# Mutational analysis of a nanobody against a Dechloromonas DUF2242 protein

The target was a DUF2242 domain-containing protein from Dechloromonas. Its site comprised strands bearing charged, polar and aromatic side chains, together with partly hydrophobic loops. All structures and rankings came from computational prediction, not measurement.

Target sequence: MFRSRLLRLSAVATLLAVAGCSTAPAPVYRLESFEAETPFQYHSDLPPLVLCEYGKRALLSQAYEVDASVPSNIRGSKFFQPQAEQQVQLRITLTCMGTGRDTTIYANALQTRYELKAGGSSTGLSVSGLGSISVPWPTDKNSLVKVGEETIADADFYRRLFVLIENLAE

Starting nanobody: EVQLVESGGGLVQTGDSLRLSCAASGSLFGAIIVAWFRQAPGKQRELVARVIFGYITEYADFAKVRFTISRDTAKQTVYLQMSSLRPEDTAVYYCAVNKDDDDYWGQGTQVTVSS

Predicted complex (target, then binder):
């Protein structure tokens, strides 16, 4: 009475090595360290307006368009075309602050990326047609699309800029 | 903020040339687009010419041969050189700028072309 049952080699299928390997970037707030010494500043014994004048000359020497209407707040802008349909704007702000011969120059650089899209239609951030007023636009013209904007956080970028400013001031 | 003021409009005859100027009270520094538009009576505003990133120049078909957009960075001024003017060019001409994700418009200057 009662036959033996076959060995069930069942249900090793739960050994799926499909752990949810997320490569999602870290949350932005975890990238922020709030350190006292950062690559975005340079200390000088020059007066603030003298240091910013050298900052102005540094940007001009690199073919930036410069707005120095506020002498302690120098703004530079330069356009790049890394690829045929891709445009990049770099905007650099230099702010000189201090008392007498104890000055810090702060640098902030924004990178804005644009794409020219054929066929007059696109998605994403758009600057096409000066969008505050509805106007006819020829469908055979390119559309301009803003595809990203970010602060440049690369320390070497700022080191090269401050070395240039220091060299001009010598 | 940028304030734009157009000038150089007026009454001219067919075949004449005219240069419009657009003076910025603020800075055109870092402007992505500088442009001229026009609006004839009873019509919608239409693009005449634009410069994107300071070097990509685009014209409406009616403007390709007869009109030239340019910019003087030192003077903070945008120009529209118009030649071989026709009665159908009669319109209010507007200067426009895209800068810092904002659009700025002038009040316009009247161009009237008589036959």

Numbering runs sequentially along each chain rather than by an antibody scheme. Each nanobody mutant was made from and compared with the reference, the best design at that point.

## 1. I56K+D103Y

I56 in CDR2 grazed target Q87 and L116, while D103 in CDR3 lay against target L130. The mutant ranked about level with the reference and was not kept. K56 grazed only L116, and Y103 met target W137 in a shifted pose, where gains and losses may have cancelled.

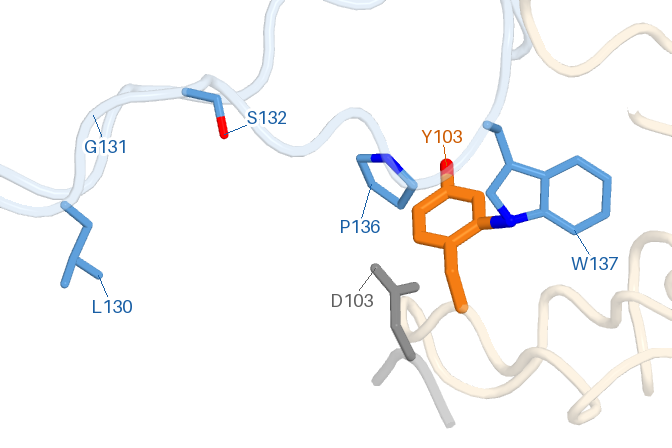
D103Y near target L130 and W137, with the old side chain gray, the new one orange and target residues blue. Here and below, any dashes link polar atoms that lie close in one sampled model; the text goes by what most predictions agree on, which may be fewer bonds.

## 2. F53W

F53 in CDR2 nestled among target F79, Q87, Y114 and L144. Tryptophan ranked lower. The complex could not be modelled reliably, but the double ring was possibly too large for this mostly hydrophobic patch.

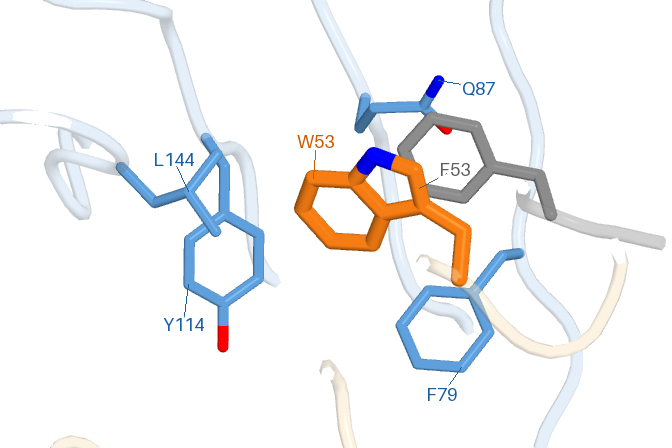
F53W with target F79, Q87, Y114 and L144.

## 3. F53Y

This mutation added a hydroxyl to the ring occupying the same patch. The design ranked far lower and had no dependable pose. Burying a hydroxyl without a hydrogen-bond partner is costly, which might explain the result.

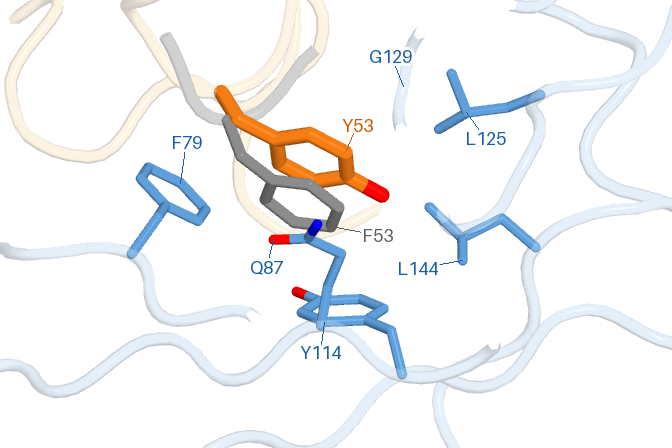
F53Y with target F79, Q87, Y114 and L144.

## 4. I33W+F53Q

I33 in CDR1 touched target L130 and L144, sharing the latter with F53. Replacing both gave a far lower rank and an uncertain placement. Loss of the ring at 53, crowding at 33, or both could have been responsible.

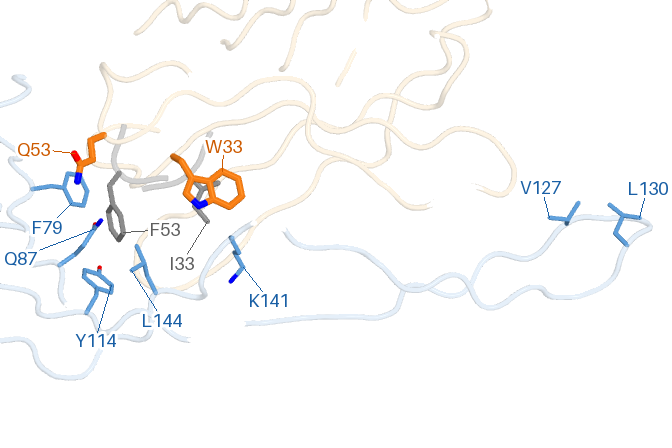
I33W+F53Q with target F79, Y114, L130 and L144.

## 5. R50F+Y55T

In CDR2, R50 rested on target W137 and hydrogen-bonded to the N142 backbone, while Y55 hydrogen-bonded to target Q81 and Q87. The rank was essentially unchanged, and the reference stood. The pose moved, bringing F50 against target L125 and P136 and leaving T55 without a steady partner. New hydrophobic packing perhaps offset the lost bonds.

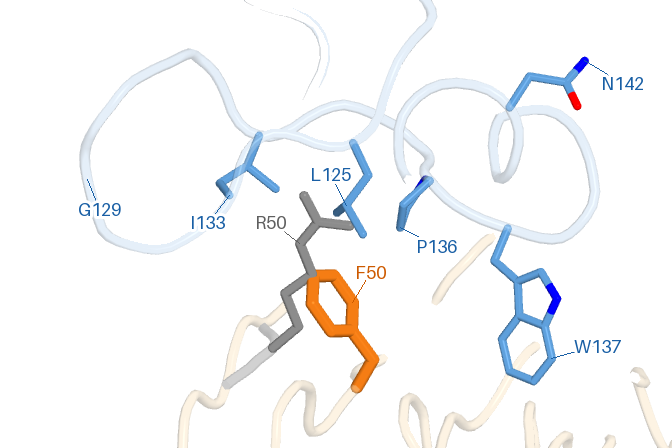
R50F with target L125, P136, W137 and N142.

## 6. I32V+G54N

I32 in CDR1 contacted target F79 and Y114, whereas G54 in CDR2 had no consistent contact. This mutant ranked higher and became the reference. V32 retained Y114, and N54 took over the packing against F79. Dividing the two rings between two loops may have improved the fit, although neither mutation was tested alone.

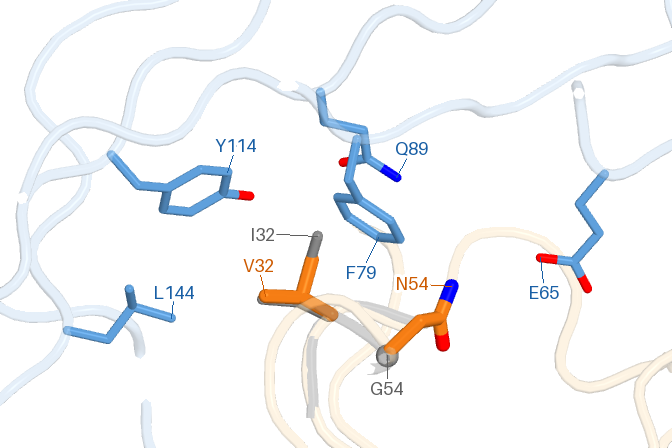
I32V+G54N with target F79 and Y114.

## 7. I52L+Y55R

In the reference's CDR2, I52 leaned on target L144 and Y55 hydrogen-bonded to target Q87. The pair of mutations ranked higher, and both were carried forward. L52 only brushed target L116, but R55 hydrogen-bonded to Q81 as well as Q87. Nanobody Y59 also gained a backbone hydrogen bond to target K141, and framework W105 met target V135. Arginine's reach and multiple donors plausibly suited the glutamines, though its contribution was not isolated.

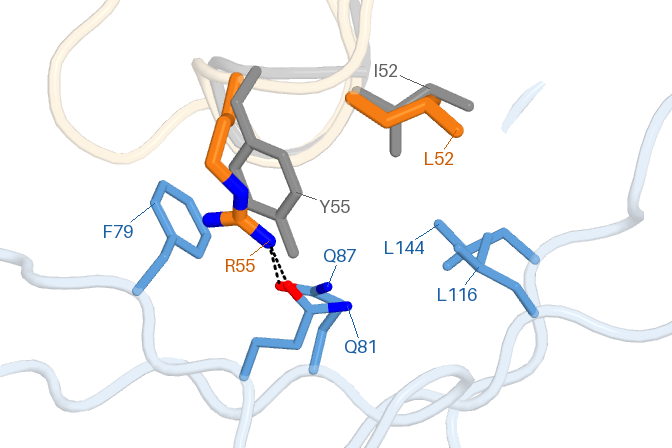
I52L+Y55R with target Q81, Q87, L116 and L144.

## 8. R50Y

R50 still engaged target W137 and the N142 backbone. With tyrosine there, the design ranked lower. Y50 contacted target V135 and W137 and hydrogen-bonded to the P136 backbone, but the pose shifted, separating I33 from target L144 and framework F37 and L47 from W137. Since phenylalanine had been tolerated alongside Y55T, this rearrangement seemed a likelier cause than the ring itself.

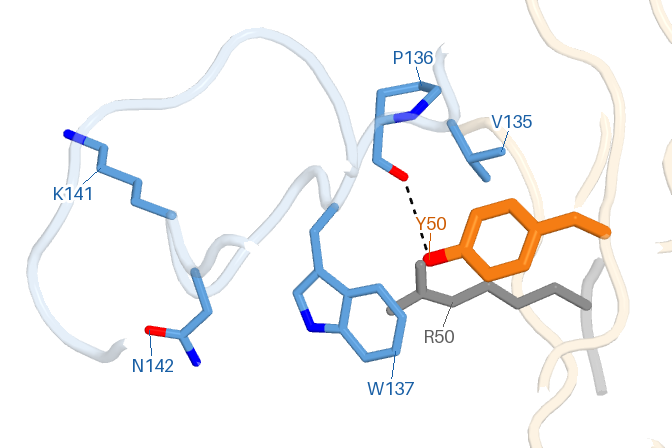
R50Y with target V135, P136, W137 and N142.

## 9. F29V

F29 in CDR1 spanned two target stretches, E65 to D67 and R75 to S77. The valine mutant ranked far higher and replaced the reference. V29 kept only the first stretch, nanobody S27 gained contact with target D67, and nanobody K99 no longer sat near the like-charged target R75. The smaller side chain may have let CDR1 settle with less strain, despite covering less surface.

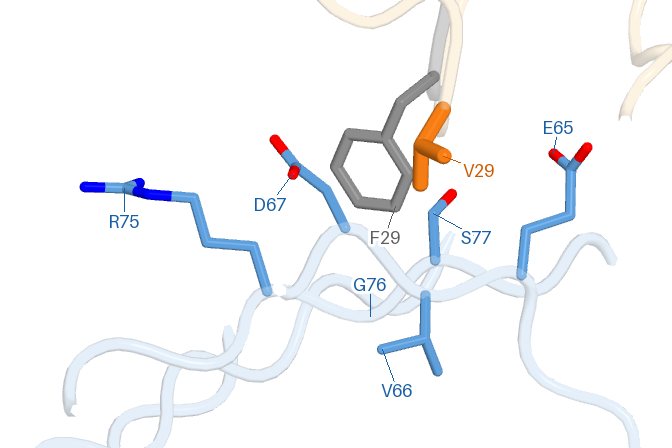
F29V with target E65 to D67 and R75 to S77.

## 10. G30P

The backbone of G30 in CDR1 hydrogen-bonded to target Q89. Proline ranked far lower. It preserved that bond and added packing against target S77 and R91, but neighbouring V29 lost target V66 and D67. The rigid ring probably disturbed a loop shape that glycine allowed.

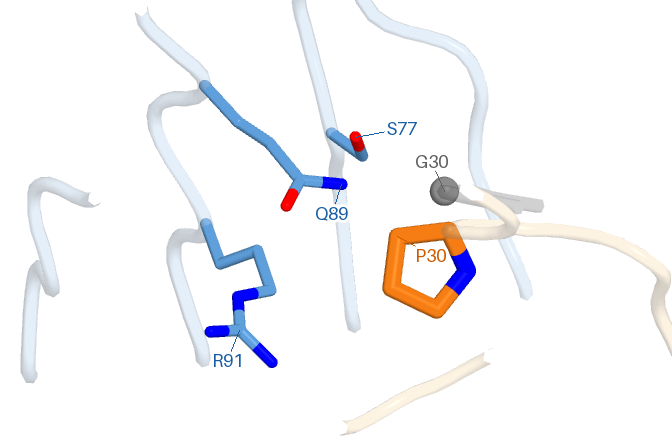
G30P with target S77, Q89 and R91.

## 11. V32P+A96I

V32 lay against target Y114, while A96 in CDR3 had no regular partner. The double mutant ranked lower. In a shifted pose, P32 touched target F79, Y114 and L144, and I96 still made no steady contact. These contacts did not explain the decline.

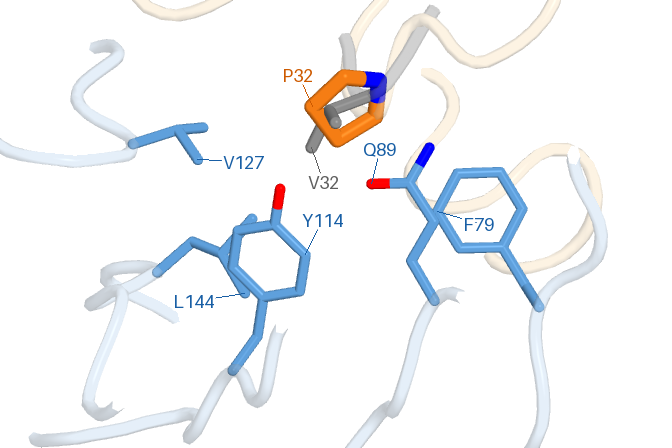
V32P with target F79, Y114 and L144.

## 12. I33F+F53R

I33 and F53 both contacted target L144, with F53 also reaching F79, Q87 and Y114. Their replacement ranked far lower, and no trustworthy complex emerged. A charge in the hydrophobic patch was a plausible cause, as was extra bulk at 33.

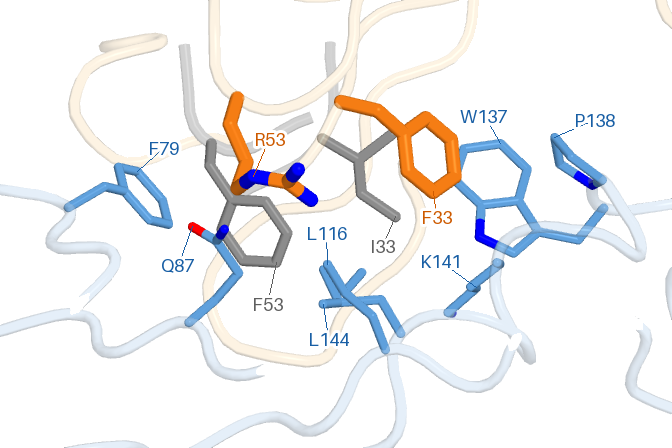
I33F+F53R with target F79, Q87 and L144.

## 13. V29K+G30T

V29 covered target E65 to D67, beside the backbone bond from G30 to target Q89. The mutant ranked far lower. The pose changed, with T30 hydrogen-bonding to target E65 instead and K29 only skimming A63, E65 and F79. Framework R71 lost its salt bridge to E65, and N54 left F79. The new bonds apparently displaced a better arrangement.

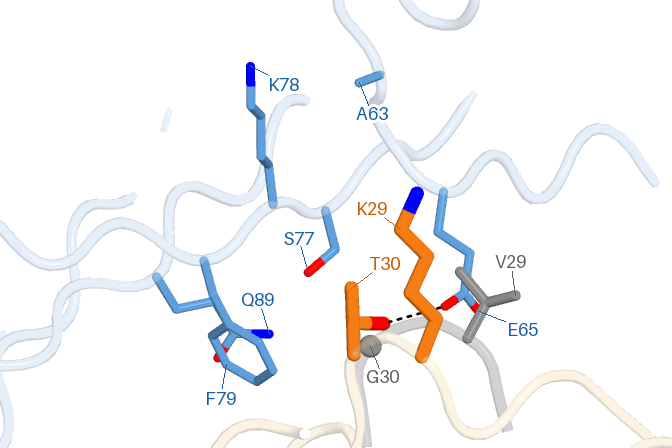
V29K+G30T with target E65, S77, F79 and Q89, the old nanobody laid onto the new pose.

## 14. A31K+Y59H

A31 in CDR1 and Y59 in CDR2 made only glancing contact with target F79 and K141, respectively. Mutating both produced a far lower rank and no reliable placement. Lysine may have been too long for position 31, but an effect of H59 could not be excluded.

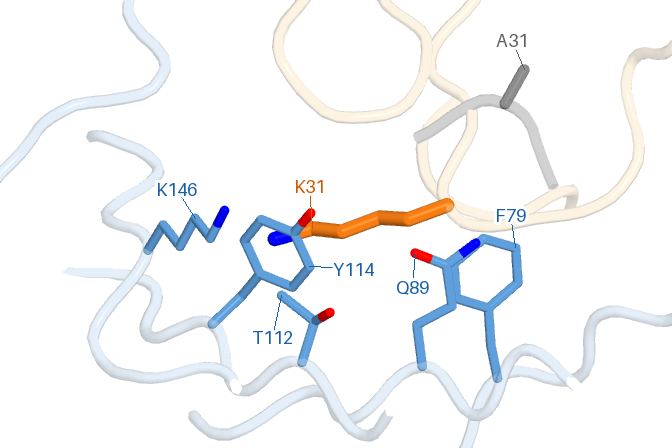
A31K with target F79, Q89, Y114 and K146, the mutant laid onto the earlier design's pose.

## 15. S27D+A31F

In CDR1, S27 sat against target D67 and A31 grazed target F79. This combination ranked lower. D27 formed a salt bridge with target R75 but lay near the negative D67, while F31 gained no firmer hold on F79. Charge repulsion or unproductive bulk may have outweighed the bridge.

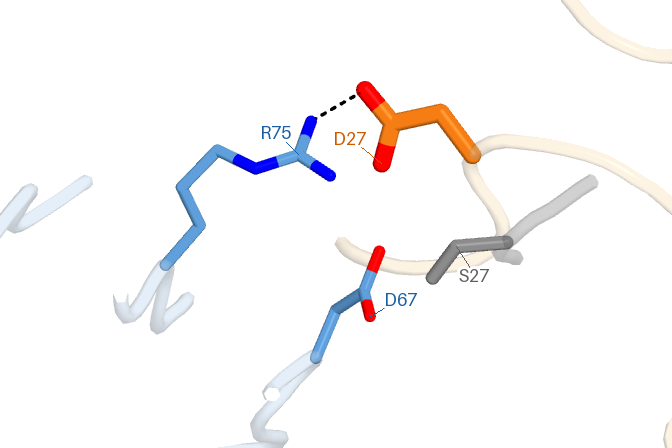
S27D with target D67 and R75.

## 16. L52S+F53D

L52 brushed target L116, next to F53 in its hydrophobic patch. The resulting design ranked far lower. D53 retained only target F79, S52 grazed target L144, and I33 lost its contact with L144. A short, charged side chain was probably a poor substitute for the phenyl ring, although S52 may have contributed.

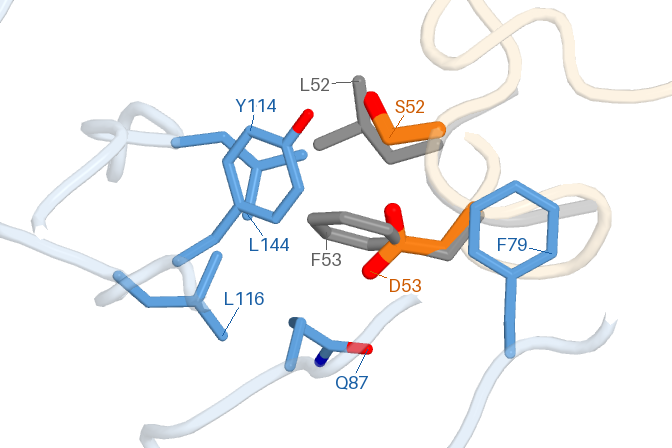
L52S+F53D with target F79, Y114, L116 and L144.

## 17. E58D+D101G

E58 in CDR2 skimmed target W137, while D101 in CDR3 formed a salt bridge with target K146 near the like-charged E149. The ranking hardly moved, so the reference was retained. D58 contacted target K141, and G101 had no steady partner. Relief of the repulsion perhaps compensated for the lost bridge.

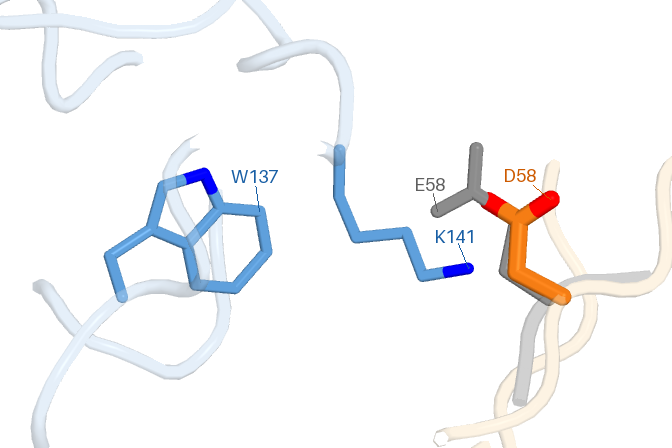
E58D with target W137 and K141.

## 18. G30E+E58V

G30 supplied the backbone bond to target Q89, and E58 lay at the edge of target W137. This mutant ranked far lower. E30 kept the bond and formed salt bridges with target R75 and R91, but the pose shifted, V58 made no steady contact and framework L47 lost W137. As in the other G30 mutants, losing glycine may have cost more than the new contacts returned.

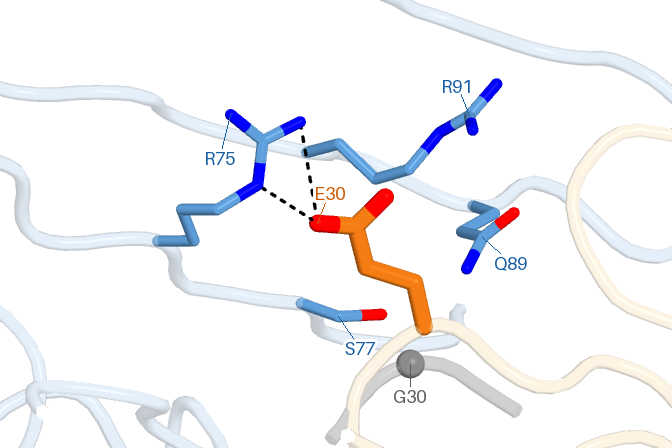
G30E with target R75, S77, Q89 and R91.

## The final design and the target's preferences

The best design was mutant 9, which carried F29V+I32V+I52L+G54N+Y55R. It ranked far higher than the start, and its interface was predicted with confidence.

Final nanobody: EVQLVESGGGLVQTGDSLRLSCAASGSLVGAVIVAWFRQAPGKQRELVARVLFNRITEYADFAKVRFTISRDTAKQTVYLQMSSLRPEDTAVYYCAVNKDDDDYWGQGTQVTVSS

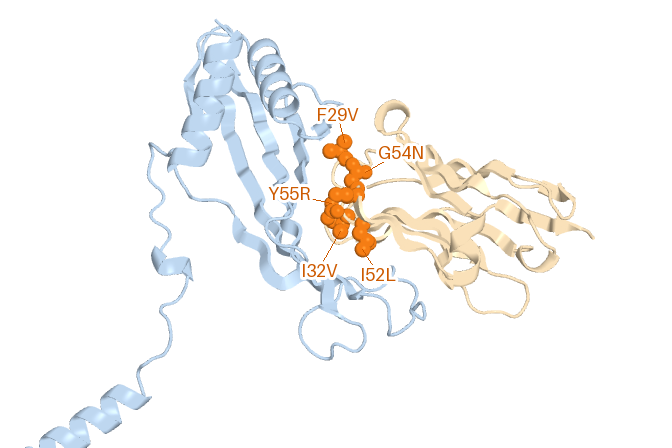
The final complex, with the target pale blue, the nanobody pale orange and side chains differing from the start as orange spheres.

The predictions favored phenylalanine at nanobody position 53, set among target F79, Q87, Y114 and L144. Around it, they favored aliphatic V32 and I33 against target Y114 and L144, N54 against F79, and a hydrogen-bond donor, R55, reaching Q81, although these positions were only changed in pairs. Elsewhere in CDR1 they preferred small residues: valine at 29 against target E65 to D67, glycine at 30 bonding to Q89 and, less certainly, serine at 27 and alanine at 31.

Nanobody F37, L47, R50 and W105 held the target loop around I133, V135 and W137. Nanobody R71 and D100 formed salt bridges with target E65 and R91, whereas the bridge from D101 appeared dispensable. The predictions disfavored replacing F53, even with another aromatic residue, giving position 30 a side chain, or adding bulk to CDR1. Extra contacts often failed to raise the rank when they came at the expense of existing ones.